# A nanobody against a bacterial DUF952 protein

The target was a bacterial DUF952 domain-containing protein, possibly a single domain of it. The site combined helical surface with neighbouring strands and loops.

Target sequence: MPADIRPDKTYVFHFCRQKDWENAIETGRYHGSELDQRDGFIHFSTAGQVRETAALHLEGIQDLVLLQIEADSLGDALKWEPSRGGILFPHLYGALHIDQVIAAYPLQLDEAGQHIFPDLGQ

Starting nanobody: QVQLVESGGGLVQPGRSLRLSCAASGYTISGKIMAWYRQAPGKQRELVASIFKKDNTLYADSVKGRFTISRDNGKNTVYLQMNSLKPEDTAVYYCNVAVSNYWGQGTQVTVSS

Folding the sequences together gives this model.
Amino acid sequence: MPADIRPDKTYVFHFCRQKDWENAIETGRYHGSELDQRDGFIHFSTAGQVRETAALHLEGIQDLVLLQIEADSLGDALKWEPSRGGILFPHLYGALHIDQVIAAYPLQLDEAGQHIFPDLGQ
Amino acid sequence: QVQLVESGGGLVQPGRSLRLSCAASGYTISGKIMAWYRQAPGKQRELVASIFKKDNTLYADSVKGRFTISRDNGKNTVYLQMNSLKPEDTAVYYCNVAVSNYWGQGTQVTVSS
């Protein structure tokens, strides 16, 4: 067989409030924020998009949790669609099952009020 | 059949520590989301701590910096280290397999001067 150059796993990320995550663990499913439900899909970000998304829409929020999901686990329900600035963003049409989440990171604020992100590997 | 057995609760003075254990059988905890909940008399059950597949953790604000969730996959056991205990930590503590209906019987923690 030809050499199989396997790409690294692709991760997508979602910002949620810690209380919403706590509720989702109890039910097993997360249906998105009020904004997500209004728009009809759960907004995700790539590792390269999270900082700008937080700065534009989530500035100063102290109870944020960043969820990490392997994009492949979301299947065909994950669509890449133009959004802010015409750039493609990952949108999940459907609920997020809790067992698809591989990590959750509480986001602290720095001295300037901006969120501190963990190493997301991209 | 899944069985979760909590242990390690007791009566302690404020400022002291306890370590809770949750031994699982009939279910492998490796690669799963595991959680500790607590319920004080007359209150709703609340999530205290959770641990994810990558072993990163999430805590309720009321316990952040004082409690630590961990697991030993070899012993199929989840732990809750509770430091700097306060009277408001008094509750029955339950471990749980997230997204499932498997609960242990709970272990009582009482913090009283």

A prediction model supplied every structure and outcome here, and nothing was measured in an assay. Numbering runs sequentially along each chain, without an antibody scheme, and all swaps were in the binder.

Initially, the binder's CDR2 loop lay against target Trp21 and the stretch from Val101 to Pro106. Binder framework residues Tyr37 and Leu47 met target Glu26 and Glu22, respectively. This design served as the current lead until a candidate surpassed it.

## 1. Binder positions 52 and 58

With p.Phe52Lys and p.Leu58Trp, computed binding went down sharply. Both original CDR2 residues had rested on target Trp21, with Phe52 also covering target Val101, Ala103 and Ala104. The candidate could not be placed reliably. Burying a charge or accommodating a bulky indole could each have been costly.

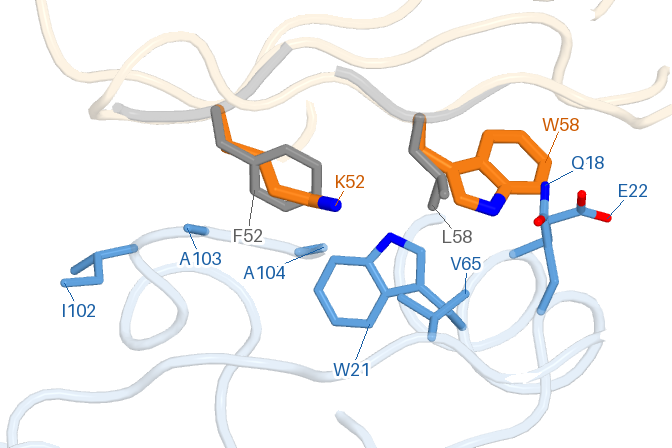
Swaps p.Phe52Lys and p.Leu58Trp, laid onto the earlier pose near target Trp21, Val65 and Ala104, with old side chains gray, new ones orange and target residues blue. In every panel, a dashed line is a polar contact in that particular model; only those that persist from model to model count as bonds in the text.

## 2. Binder positions 33 and 98

The pair p.Ile33Val and p.Ala98Leu was predicted to weaken binding greatly. In CDR1, Ile33 had leaned on target Ile98, while Ala98 in CDR3 had grazed target Ile25. No dependable pose emerged to distinguish lost reach from added bulk.

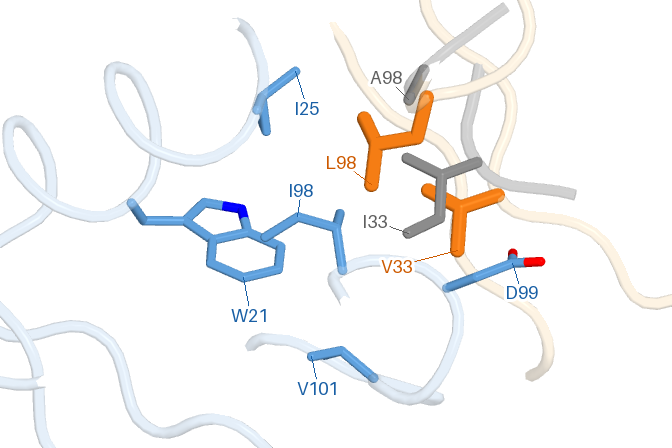
Swaps p.Ile33Val and p.Ala98Leu beside target Ile25 and Ile98.

## 3. Binder position 52

Alone, p.Phe52Tyr reduced predicted binding. The swap added just a hydroxyl to the ring beside target Trp21, yet the pose became uncertain. A polar group in nonpolar surroundings needs a partner, which this one may have lacked in this background.

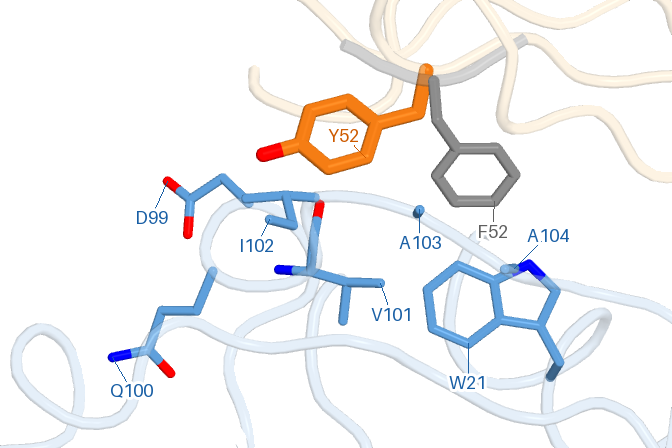
Swap p.Phe52Tyr, laid onto the earlier pose near target Trp21, Val101 and Ala104.

## 4. Binder positions 50 and 57

Computed binding went up substantially with p.Ser50Asn and p.Thr57Ala. Where CDR2's Ser50 had only brushed the target helix, the longer Asn50 hydrogen-bonded to target Trp21 and pressed against Ile25. Ala57 stayed peripheral, and binder Ile33 lost its packing on target Ile98. The new bond may have helped, but neither swap was tested alone. Both entered the current lead.

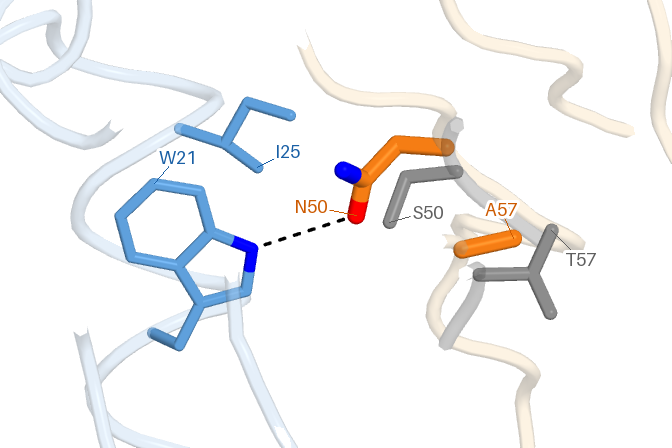
Swaps p.Ser50Asn and p.Thr57Ala, with target Trp21 and Ile25.

## 5. Binder position 56

Predicted binding was improved by p.Asn56Ser. Serine preserved the hydrogen bond to the target's Ala104 backbone and the contact with Ala103, though not with Tyr105. Meanwhile, binder Lys53 gained packing and a backbone-to-backbone hydrogen bond with target Ile102. The shorter side chain plausibly let CDR2 settle against the strand, and it was carried forward.

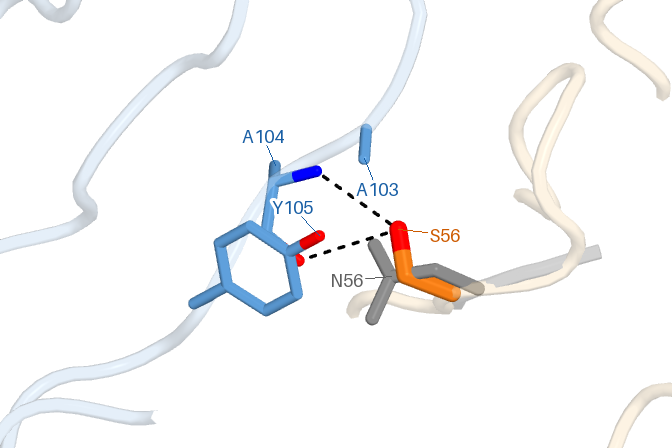
Swap p.Asn56Ser beside target Ala103, Ala104 and Tyr105.

## 6. Binder positions 54, 57, 59 and 99

Together, p.Lys54His, p.Ala57Tyr, p.Tyr59Pro and p.Val99Thr left predicted binding essentially unchanged. His54 kept the backbone bond to target Ile102 but lost Ala103, and Tyr57 found no stable partner. Pro59 retained the bond to target Gln18, which used the binder's main chain. Thr99 stayed on target Ile98 and exchanged Asp99 for Gly28, while binder Lys53 lost its backbone bond. None of the swaps was kept.

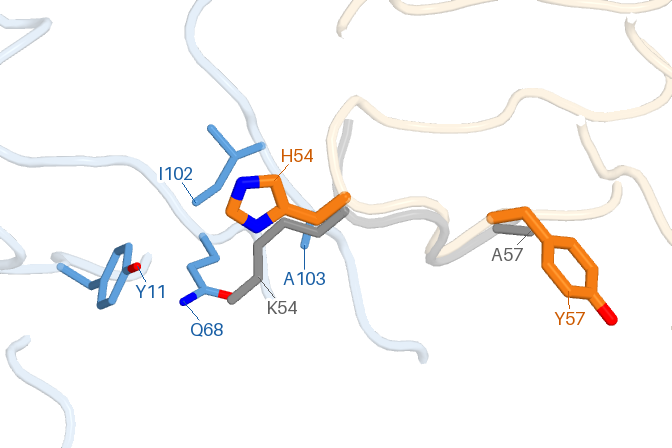
Swaps p.Lys54His and p.Ala57Tyr, with target Gln68, Ile102 and Ala103.

## 7. Binder position 53

The p.Lys53Arg candidate was level with the current lead by the score. Arginine maintained lysine's contacts with target Ile102 and added a salt bridge to target Glu70, while binder Ser56 reached target Tyr105. The extra contacts brought no evident benefit, perhaps because ion pairing must repay the cost of shedding water. Lysine stayed.

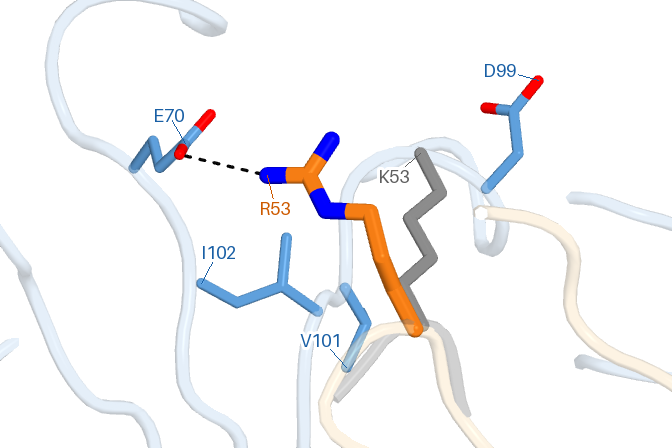
Swap p.Lys53Arg beside target Glu70 and Ile102.

## 8. Binder positions 50, 53, 54 and 99

Combining p.Asn50Ser, p.Lys53Arg, p.Lys54Leu and p.Val99Gly was predicted to strengthen binding. Arg53 again paired with target Glu70. Leu54 preserved lysine's backbone bond and its packing on target Ile102 and Ala103, offering that nonpolar patch an uncharged partner.

Other contacts receded: Ser50 gave up the bond to target Trp21, Gly99 only skimmed the surface, and binder Leu58 and Ala98 eased away from target Trp21 and Ile25. Leucine was a plausible contributor to the gain, but was never isolated. All four swaps passed into the current lead.

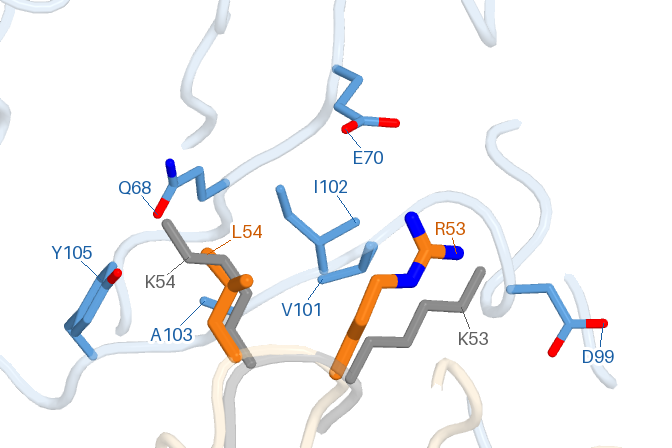
Swaps p.Lys54Leu and p.Lys53Arg beside target Glu70, Ile102 and Ala103.

## 9. Binder positions 33 and 99

The candidate carrying p.Ile33Val and p.Gly99Ile was inferior by the score. Val33 packed against target Ile98, which Ile33 had only grazed, and its backbone bonded to target Asp99. Ile99, like glycine, made only glancing contact. Binder Leu58 and Ala98 regained packing, while Ser56 lost target Tyr105. These shifts did not readily explain the decline.

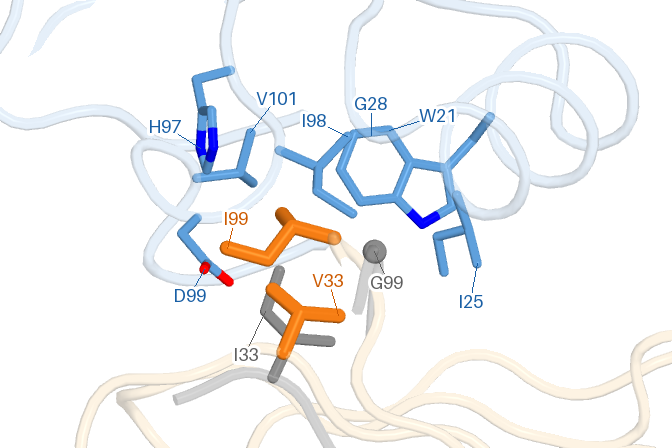
Swaps p.Ile33Val and p.Gly99Ile near target Gly28, Ile98 and Asp99.

## 10. Binder position 55

After p.Asp55Gly, computed binding held steady. Neither residue engaged the target consistently, which probably explained why this CDR2 position could shed its charge. Aspartate was retained.

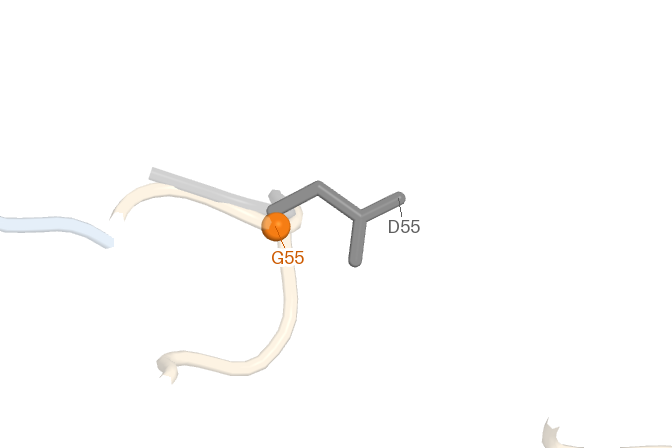
Swap p.Asp55Gly, with no target residue near enough to be drawn.

## 11. Binder positions 53 and 59

Predicted binding was severely reduced by p.Arg53Thr with p.Tyr59Ala. Arg53 had engaged target Glu70 and Ile102, and Tyr59's backbone had bonded to target Gln18; the candidate yielded no trustworthy pose. Since lysine had managed without the salt bridge, threonine's short, branched shape or the loss of tyrosine's support for the loop seemed likelier causes.

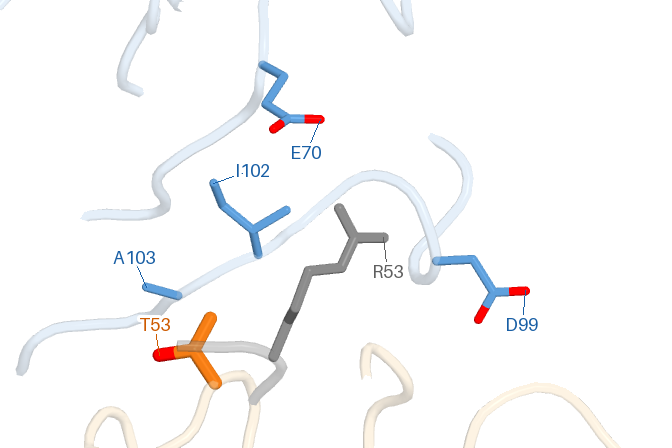
Swap p.Arg53Thr, laid onto the earlier pose near target Glu70 and Ile102.

## 12. Binder positions 52 and 56

The swaps p.Phe52Met and p.Ser56Leu sent computed binding far down. Methionine reached target Trp21 and Ala104 but missed Val101, Ile102 and Ala103, which the ring had covered. Leucine kept serine's packing but could not supply a side-chain hydrogen bond to target Ala104. Binder residues 53 and 54 also lost their backbone bonds to target Ile102, and the salt bridge disappeared, suggesting that CDR2 had loosened from the strand.

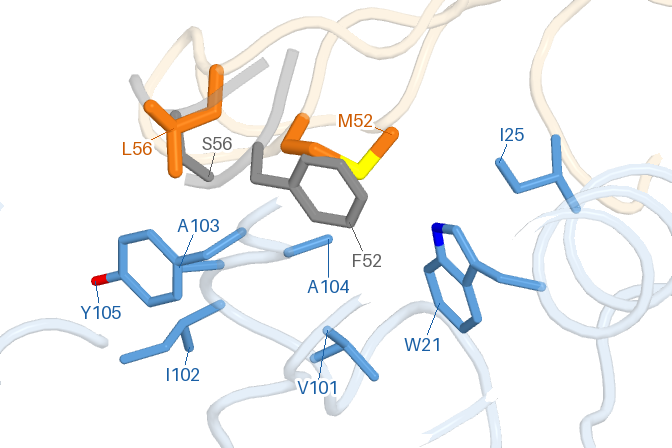
Swaps p.Phe52Met and p.Ser56Leu beside target Trp21, Ala103 and Ala104.

## 13. Binder positions 50 and 52

With p.Ser50Leu and p.Phe52Trp, the candidate was far inferior by the score. Ser50 had lain just at the reach of target Ile25, and Phe52 between target Trp21 and the strand. Enlarging both may have overfilled this space, although the modelled pose was too uncertain to tell.

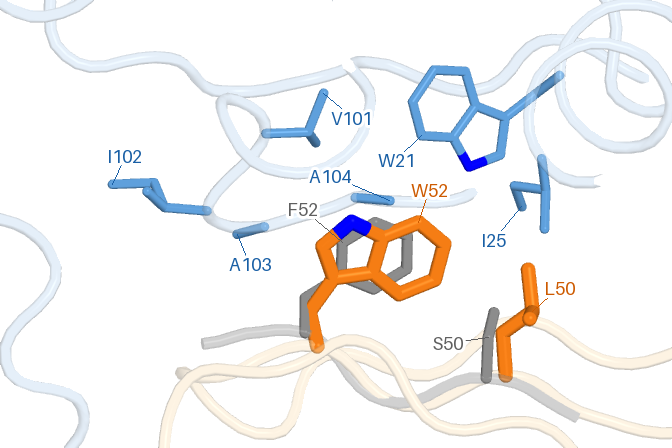
Swaps p.Phe52Trp and p.Ser50Leu near target Trp21, Ile25 and Ala104.

## 14. Binder positions 52 and 53

Predicted binding was about unchanged by p.Phe52Tyr with p.Arg53Leu, and neither was adopted. This time tyrosine hydrogen-bonded to target Trp21 while keeping most of the ring's packing, so its tolerance appeared to depend on its neighbours. Leu53 surrendered the salt bridge but preserved both packing and backbone bonding with target Ile102. Binder Ile33 and Ala98 also settled onto target Ile25.

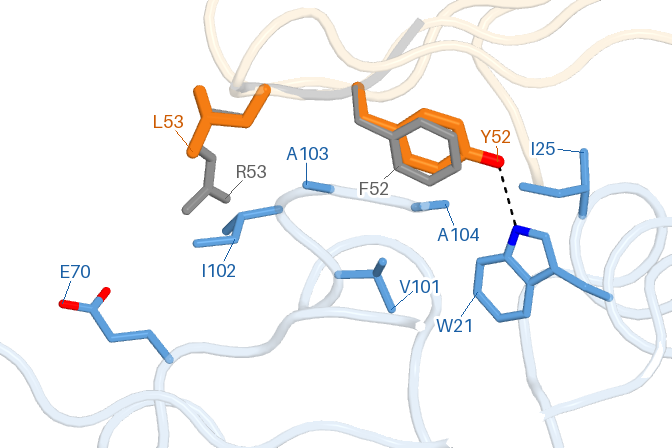
Swaps p.Phe52Tyr and p.Arg53Leu beside target Trp21, Glu70 and Ile102.

## 15. Binder positions 50 and 58

Introducing p.Ser50Asn and p.Leu58Phe was predicted to weaken binding markedly. Leu58 had nestled among target Val65, Ala104 and Pro106, and no reliable pose survived the swaps. Because asparagine had been accommodated earlier, suspicion fell on the aromatic ring, echoing tryptophan at 58, though neither ring was tested alone.

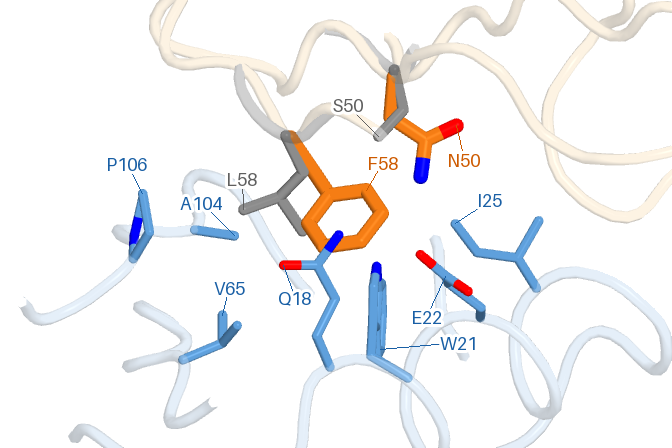
Swaps p.Leu58Phe and p.Ser50Asn, laid onto the earlier pose near target Trp21, Val65 and Pro106.

## 16. Binder positions 50 and 54

Computed binding went down steeply with p.Ser50Asp and p.Leu54Val, and the pose was unresolved. Aspartate introduced a charge where serine had bordered nonpolar target Ile25. Valine brought branching next to the backbone, where Leu54 had bonded to target Ile102. Either could have disturbed the fit.

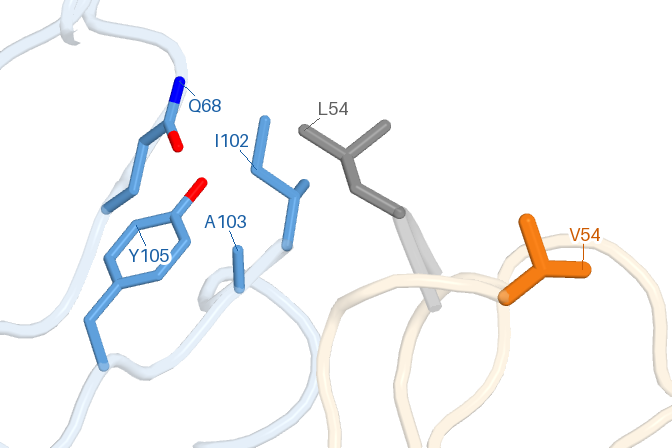
Swap p.Leu54Val, laid onto the earlier pose near target Ile102 and Ala103.

## 17. Binder positions 54 and 59

The combination of p.Leu54Ile and p.Tyr59Asn greatly reduced predicted binding. Both positions had made backbone bonds, to target Ile102 and Gln18 respectively, and the candidate found no convincing placement. Isoleucine shares valine's beta-branching, absent from the tolerated lysine, histidine and leucine. That suggested a shape restriction at 54, although Asn59 could also have been responsible.

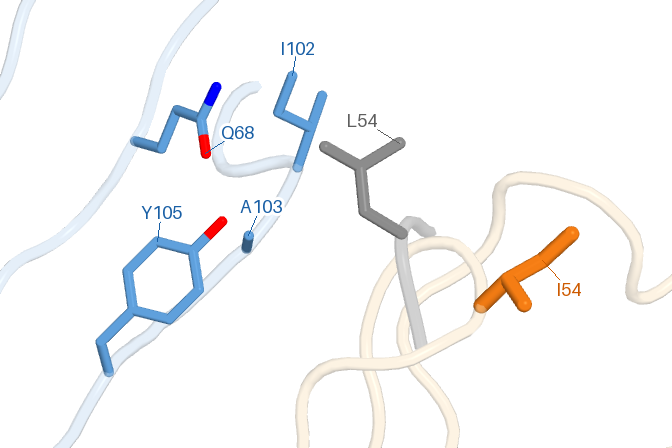
Swap p.Leu54Ile, laid onto the earlier pose near target Ile102 and Ala103.

## 18. Binder positions 56 and 99

With p.Ser56Thr and p.Gly99Val, computed binding scarcely moved. Threonine, which also carries a hydroxyl, preserved serine's packing and its bond to target Ala104. Valine restored packing on target Ile98 and Asp99, and binder Leu58 and Ala98 regained contacts, without net benefit. The current lead stood.

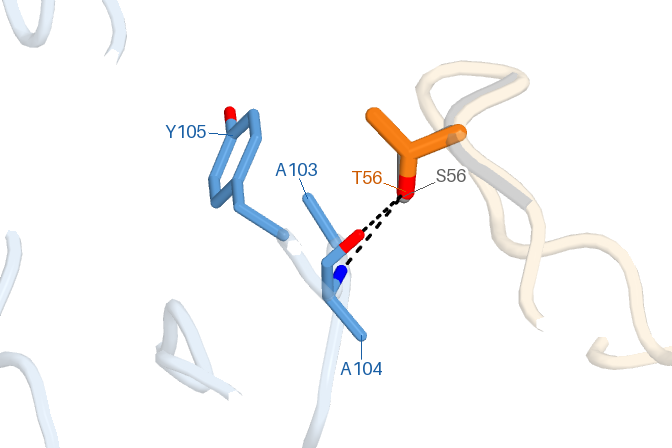
Swap p.Ser56Thr beside target Ala103, Ala104 and Tyr105.

## The resulting design

Candidate 8 was the best overall, with a confidently modelled interface and predicted binding far above the start. It carried p.Lys53Arg, p.Lys54Leu, p.Asn56Ser, p.Thr57Ala and p.Val99Gly, position 50 having returned to serine.

Final nanobody: QVQLVESGGGLVQPGRSLRLSCAASGYTISGKIMAWYRQAPGKQRELVASIFRLDSALYADSVKGRFTISRDNGKNTVYLQMNSLKPEDTAVYYCNVAGSNYWGQGTQVTVSS

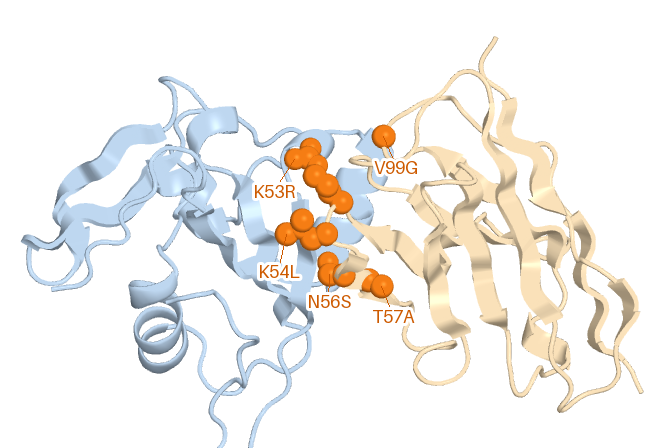
The final complex, with the target pale blue, the binder pale orange and side chains differing from the start as orange spheres.

## What the target wanted

The predictions favored an interface carried by CDR2, with Phe52 spanning target Trp21 and the Val101–Ala104 stretch, and Leu58 against target Val65, Ala104 and Pro106. Binder positions 53 and 54 supplied backbone bonds to target Ile102. Arginine, lysine or leucine served at 53, and the best design had leucine at 54. Position 56 favored a small hydroxyl side chain bonding to the target's Ala104 backbone. Binder Tyr37, Leu47 and Tyr59 completed the interface at target Glu26, Glu22 and Gln18, while extra packing from position 99 brought no evident gain.

The predictions argued against lysine, methionine or tryptophan at binder position 52, aromatic rings at 58, beta-branching at 53 or 54, leucine at 56, leucine or aspartate at 50, valine at 33, and alanine or asparagine at 59. These warnings came from combined swaps, so each remained an inference.